User: The target is the VWFC domain of rat intestinal mucin-like protein. Where does this antibody Fv sit on it?

Target sequence: CGCVGPDNVPREFGEHFEFDCKDCVCLEGGSGIVCQPKKCARGNLTTCEEDGTYLVVEADPDDKCCNTTSCK

Starting antibody: VH: EVQLVQSGAEVKKPGASVKVSCKASGYTFKVYRIHWVRQAPGQGLEWIGYIDPFSGKPTYRRKFQGRVTMTADTSTSTVYMELSSLRSEDTAVYYCARPEYIDGREVGFVYWGQGTLVTVSS VL: DVQVTQSPSSLSASVGDRVTITCRSSQSLLMDGEYNALSWYLHKPGKAPQLLIYEASNRLSGVPDRFSGSGSGTDFTLTISSLQPEDFATYYCQQDYTVPETFGQGTKVEIK

Model: The modelled site spans strands and loops. The heavy chain (HC) covers target Glu12 to His16, Val25, Leu27, Glu28 and Gln36, while the light chain (LC) lies around target Lys22 and Pro37 to Cys40. All structures and binding effects here are computed, not measured. Numbering runs sequentially along each chain, and residues without HC or LC belong to the target.

User: LC Asp32, in CDR-L1, forms a salt bridge with Lys22 and rests against Pro37. Does changing it to Gly loosen the hold?

Model: No, the predicted hold becomes slightly firmer, making this variant the current lead. The bridge goes and glycine only grazes Pro37, but LC Gln27 reaches Asn44 and LC Tyr35 hydrogen-bonds to Gln36. A more flexible loop may let these neighbours settle.

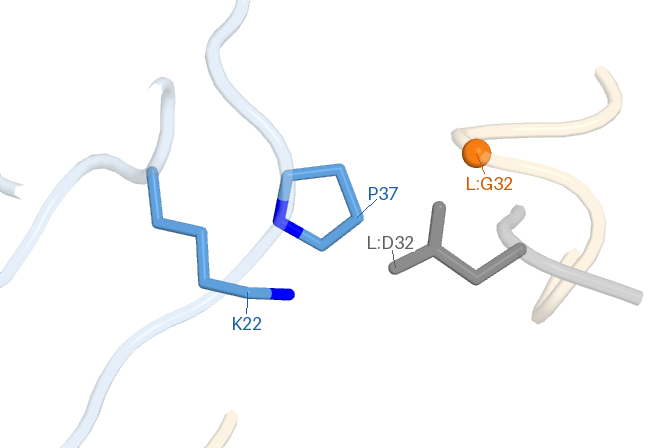
LC Asp32 to Gly, with the old side chain gray, the new residue orange, and target Lys22 and Pro37 blue. These views use one predicted model apiece and draw its polar contacts as dashes; the text goes by what most predictions agree on, which may be fewer bonds.

User: HC Glu100, in CDR-H3, has no stable target contact. Does binding survive its change to Asp intact?

Model: Yes, predicted binding is about the same, and the lead stays. Asp makes no stable contact either, which may explain the tolerance, although some contacts elsewhere lapse, including LC Tyr35's bond to Gln36.

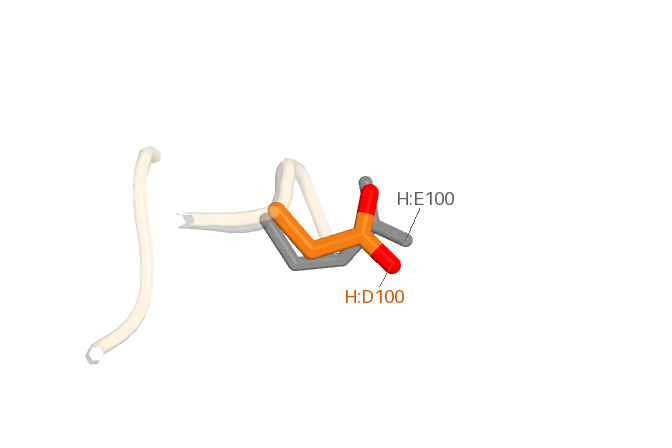
HC Glu100 to Asp, with no target residue near enough to draw.

User: LC Gln27 lies against Gly43 and Asn44, hydrogen-bonding to the latter's backbone. How would you classify LC Gln27 to Leu?

Model: Neutral for predicted affinity, so it is not kept. Leucine extends the packing to Leu45 but cannot make that bond, and LC Asp96 loses its salt bridge to Lys39. Gains and losses plausibly cancel.

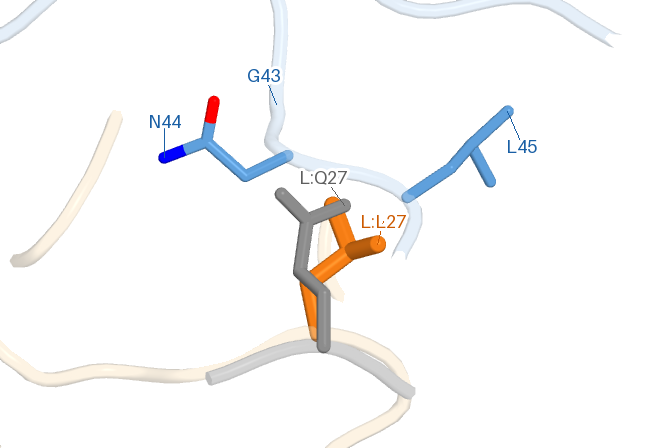
LC Gln27 to Leu beside target Gly43, Asn44 and Leu45.

User: LC Glu101, in CDR-L3, just brushes Lys39. How does changing it to Tyr affect recognition?

Model: Modelled recognition looks essentially the same, and the lead stands. Tyrosine hydrogen-bonds to Lys39, HC Glu106 pairs with that lysine, and HC Arg33 bonds to His16. The contacts do not explain the lack of gain.

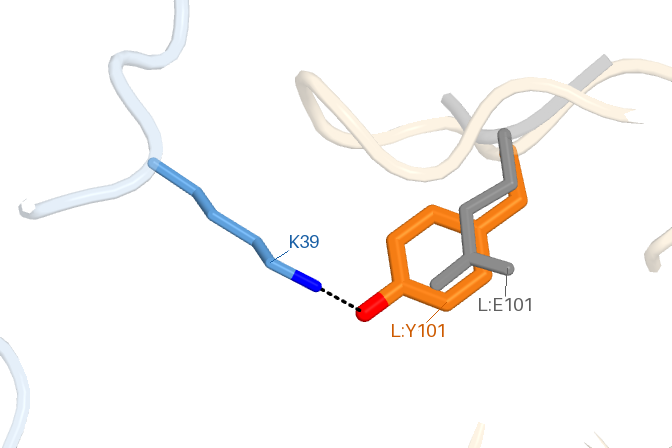
LC Glu101 to Tyr beside target Lys39.

User: HC Arg33, in CDR-H1, leans on His16, while LC Gly33 has no regular partner. Do HC Arg33 to Tyr and LC Gly33 to Asn together reduce the hold?

Model: No, the predicted hold is essentially unaffected, and the pair is set aside. Tyrosine also leans on His16, and asparagine finds no partner. HC Tyr101 gains a hydrogen bond to His16 but leaves Val34, and HC Val31 leaves Phe13, perhaps an even trade.

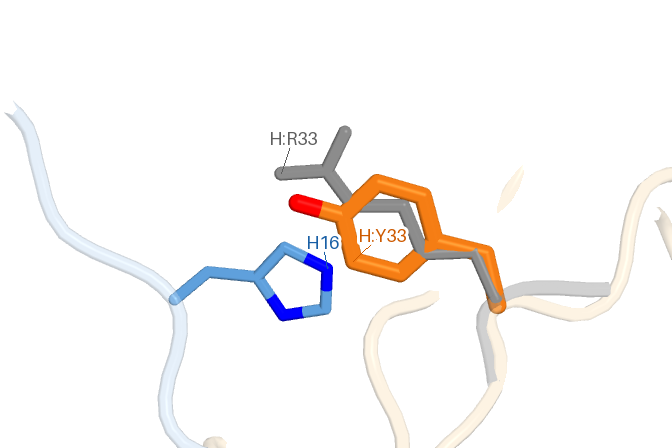
HC Arg33 to Tyr beside target His16.

User: Does binding survive HC Arg33 to Tyr, at that His16 contact, combined with HC Phe109 to Gly? This CDR-H3 phenylalanine has no lasting target contact.

Model: Yes, and predicted binding improves, so both changes enter the current lead. The new tyrosine packs against His16 and hydrogen-bonds to it. HC Tyr101 also bonds to His16, again leaving Val34. Glycine stays off the target, but removing a bulky ring may help the tyrosines align. Neither change is tested alone, so the credit belongs to the pair.

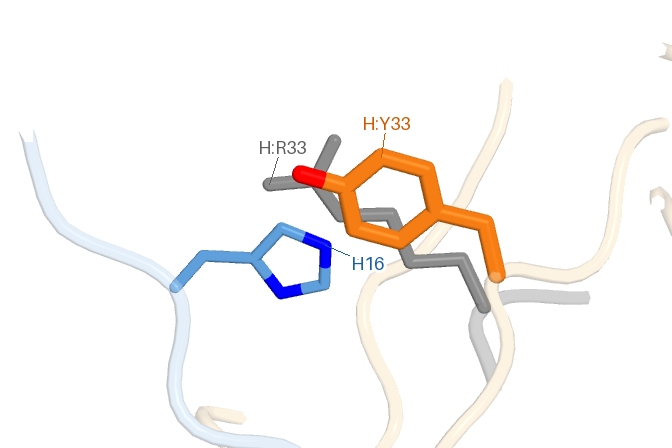
HC Arg33 to Tyr in this pairing, with target His16.

User: HC Arg105 rests on Gln36, while LC Tyr35 bonds to Gln36 and covers Pro37. Classify HC Arg105 to His with LC Tyr35 to Met.

Model: Neutral in the prediction, and neither is kept. Histidine only skims Gln36, methionine only skims Pro37, and LC Glu34 loses Lys22 and Pro37. New LC contacts with Asn44 and Glu49 may compensate.

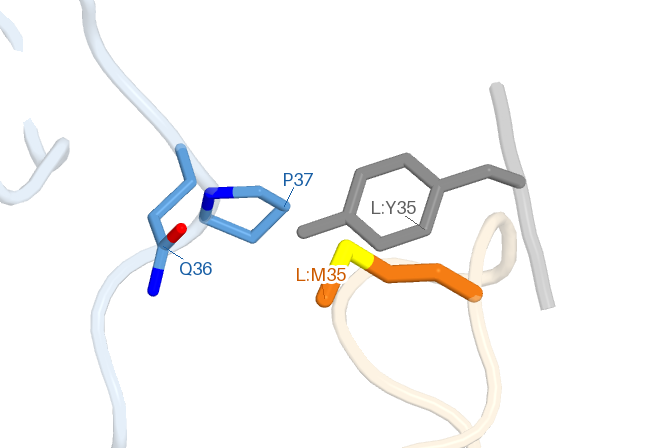
LC Tyr35 to Met beside target Gln36 and Pro37.

User: HC Glu100 still lacks a stable contact in the current lead. What does HC Glu100 to Asp do to recognition here?

Model: Computed recognition hardly moves, so Glu stays. Asp remains off the target, and a new bond from LC Gln27 to the Leu45 backbone may offset the lost bridge between LC Asp96 and Lys39.

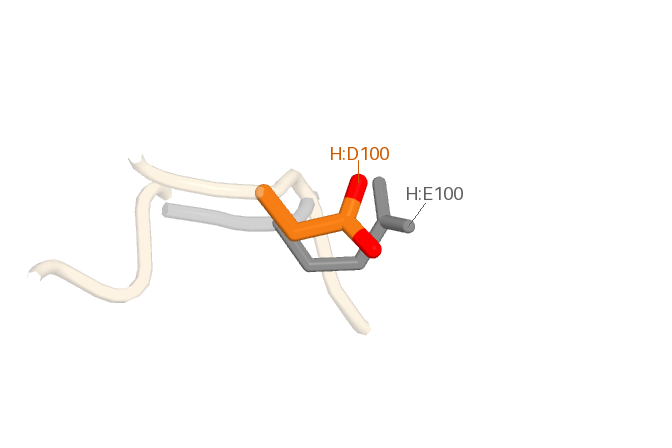
HC Glu100 to Asp, with no target residue within drawing range.

User: LC Pro100, in CDR-L3, makes no consistent contact. Does changing it to Thr weaken the hold?

Model: No, the predicted hold becomes firmer, and this is now the current lead. Threonine merely grazes Ala41, but neighbouring LC Val99 gains packing against Lys39 and Cys40. Proline restricts the backbone, so removing it probably lets the loop fit closer.

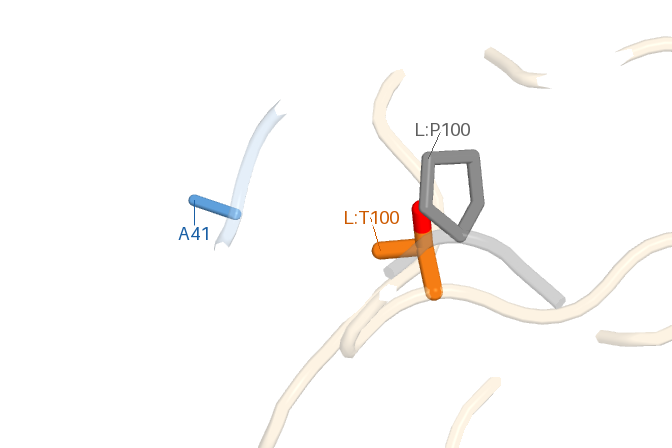
LC Pro100 to Thr beside target Ala41.

User: LC Glu34, in CDR-L1, makes a salt bridge with Lys22 and touches Pro37. Does binding survive its change to Ser?

Model: Yes, it is predicted to stay intact, and the lead is unchanged. The short, uncharged serine loses both contacts, while HC Phe54 picks up Phe13. The bridge may be worth little, as is common where water competes for charges.

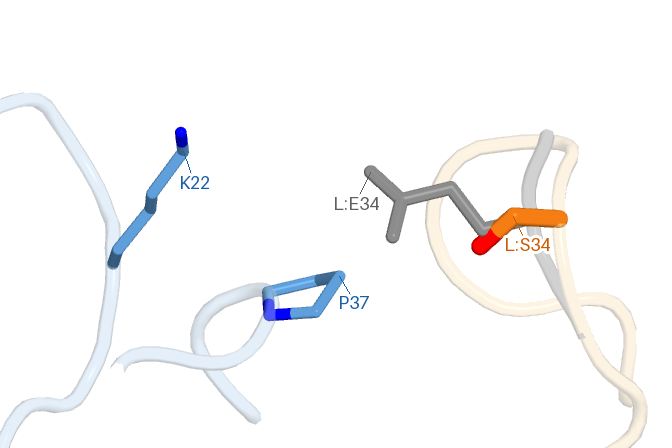
LC Glu34 to Ser with target Lys22 and Pro37.

User: LC Thr100 lightly touches Ala41. How does LC Thr100 to Met classify?

Model: As neutral for expected affinity, so Thr remains. Methionine has no stable contact, LC Val99 loses its Cys40 packing, and CDR-L1 gains contacts with Leu45 and Thr46. That such different residues serve equally suggests the earlier gain comes from losing proline.

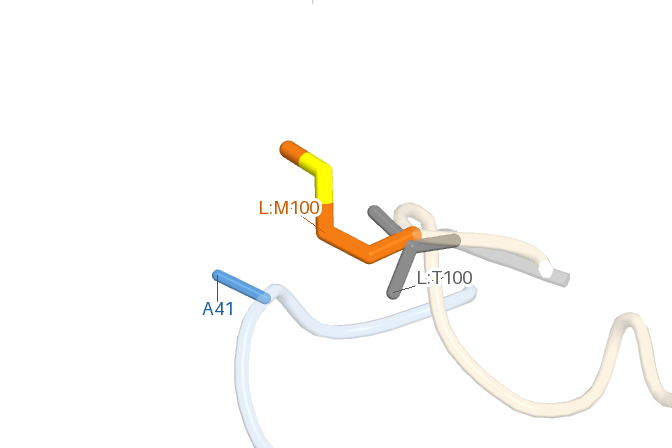
LC Thr100 to Met with target Ala41.

User: HC Lys30 forms a salt bridge with Glu12, and LC Thr98 lies against Arg42. How do HC Lys30 to Tyr and LC Thr98 to Ile affect recognition?

Model: Predicted recognition suffers greatly, and both are dropped. The antibody cannot be placed reliably, so its new contacts are unknown. Lost charge pairing or added hydrophobic bulk could be responsible, but the two changes cannot be separated.

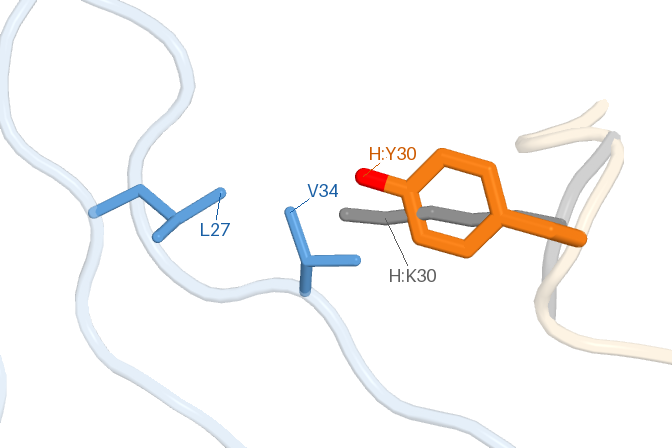
HC Lys30 to Tyr, with the previous binder overlaid on the new pose and target Leu27 and Val34 drawn.

User: Does HC Arg105 to Ile, at the CDR-H3 contact with Gln36, reduce the hold?

Model: No, the modelled hold is much the same, and Arg stays. Isoleucine also rests on Gln36, suggesting this contact needs no positive charge. Elsewhere, HC Arg62 comes near the like-charged Arg42.

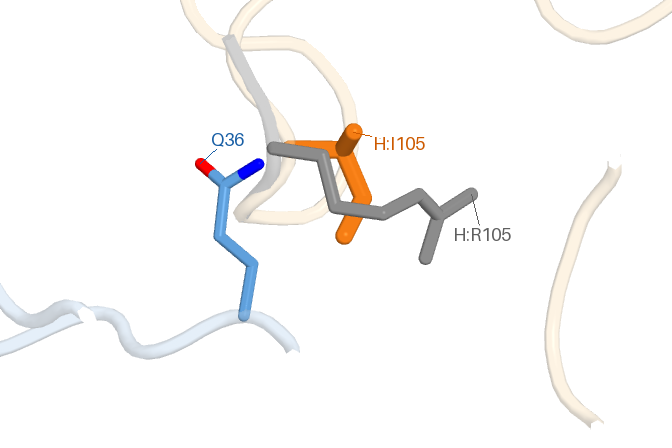
HC Arg105 to Ile beside target Gln36.

User: LC Asp96, in CDR-L3, holds Lys39 by a salt bridge and a hydrogen bond from its own backbone. Does binding survive a change to Gln?

Model: Yes, intact by prediction, though the change is not adopted. The backbone bond persists while the bridge goes, as does the one between HC Lys30 and Glu12. New LC hydrogen bonds to Asn44 and Leu45 may make up the difference.

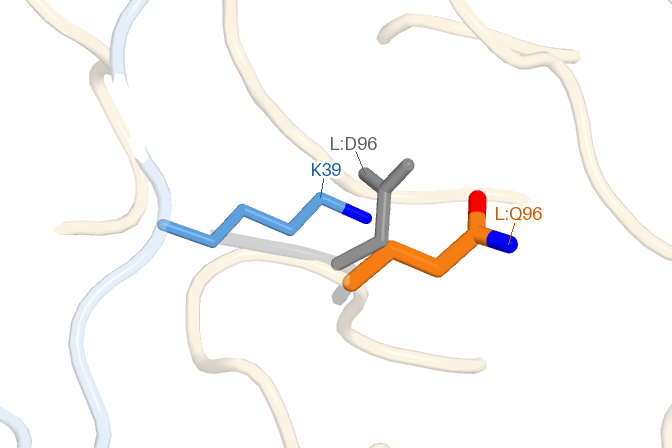
LC Asp96 to Gln beside target Lys39.

User: HC Phe54, in CDR-H2, lies across Glu12, Gly14 and Glu15. Classify HC Phe54 to His.

Model: Neutral for computed affinity, so Phe is retained. Histidine still covers Gly14 and Glu15 and hydrogen-bonds to Glu12, while HC Lys30 loses its bridge and HC Tyr33 its bond to His16. Either flat ring seems to suit the surface around a glycine.

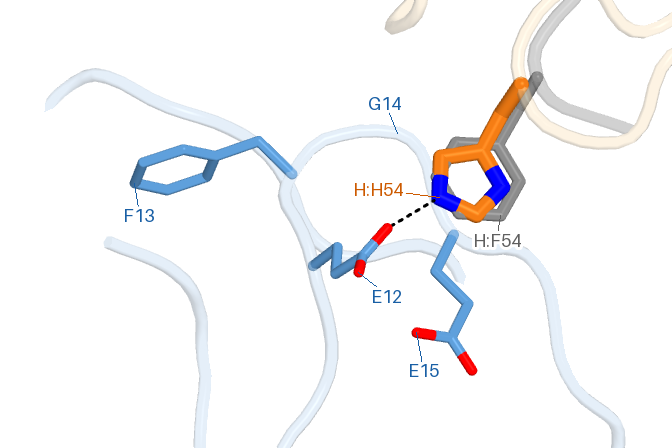
HC Phe54 to His with target Glu12, Phe13, Gly14 and Glu15.

User: LC Val99 nestles against Lys39, Cys40 and Ala41, bonding backbone to backbone with Cys40. What does changing it to Phe do to recognition?

Model: Predicted recognition is essentially unchanged, and so is the lead. Phenylalanine keeps all those contacts, probably because the backbone pairing leaves room for a larger side chain.

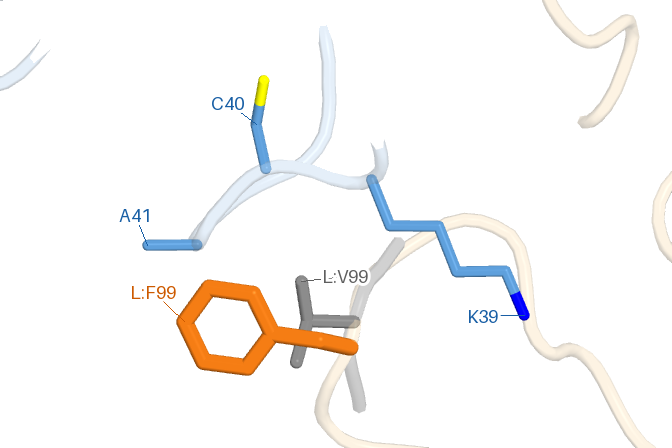
LC Val99 to Phe beside target Lys39, Cys40 and Ala41.

User: HC Arg105 contacts Gln36, and LC Met31, in CDR-L1, spans Pro37 and Lys39. Do HC Arg105 to Asn and LC Met31 to Val loosen the hold?

Model: Yes, the predicted hold is greatly reduced, and neither is kept. No trustworthy pose emerges to show why. Branched valine may lack methionine's reach, or asparagine may pack poorly where His and Ile are tolerated, but neither change can be blamed alone.

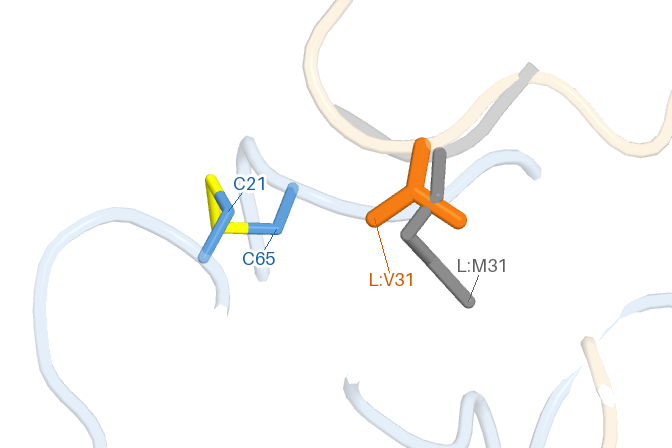
LC Met31 to Val, with the previous binder overlaid on the new pose and target Cys21 and Cys65 drawn.

User: Which design comes out best overall?

Model: The one carrying LC Asp32 to Gly, HC Arg33 to Tyr, HC Phe109 to Gly and LC Pro100 to Thr. Its predicted binding is far better than the starting design's, with moderate confidence in the interface.

Final antibody: VH: EVQLVQSGAEVKKPGASVKVSCKASGYTFKVYYIHWVRQAPGQGLEWIGYIDPFSGKPTYRRKFQGRVTMTADTSTSTVYMELSSLRSEDTAVYYCARPEYIDGREVGGVYWGQGTLVTVSS VL: DVQVTQSPSSLSASVGDRVTITCRSSQSLLMGGEYNALSWYLHKPGKAPQLLIYEASNRLSGVPDRFSGSGSGTDFTLTISSLQPEDFATYYCQQDYTVTETFGQGTKVEIK

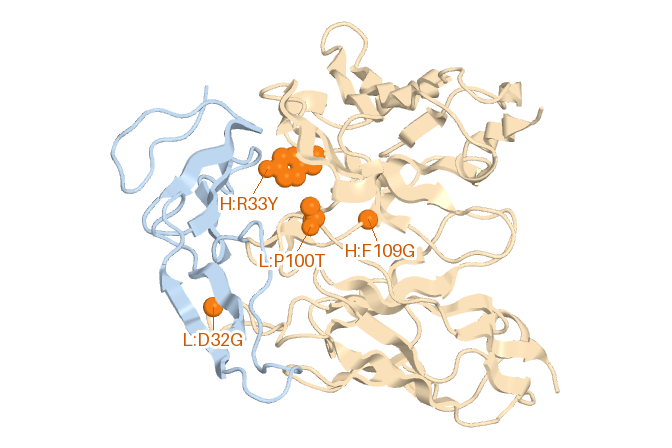
The final complex, with the target pale blue, the binder pale orange and side chains that differ from the start as orange spheres.

User: What does this target want from a binder?

Model: The predictions favor rings around the Glu12 to His16 stretch: tyrosines at HC 33 and HC 101 hydrogen-bonding to His16, and Phe or His at HC 54 over Gly14. Nearby, HC Thr28 and HC Val31 meet Glu28. Along Gln36 to Ala41, they favor packing from LC Met31, LC Tyr35 and a hydrophobic residue at LC 99, with backbone hydrogen bonds from HC Glu106, LC Asp96 and LC Val99.

They also appear to favor loops free to settle, with glycine at LC 32, no proline at LC 100, and glycine at HC 109 alongside HC Tyr33. Individual salt bridges seem replaceable, and extra contacts do not guarantee a gain. The combinations to avoid are HC Lys30 to Tyr with LC Thr98 to Ile, and HC Arg105 to Asn with LC Met31 to Val, both of which sharply weaken predicted binding.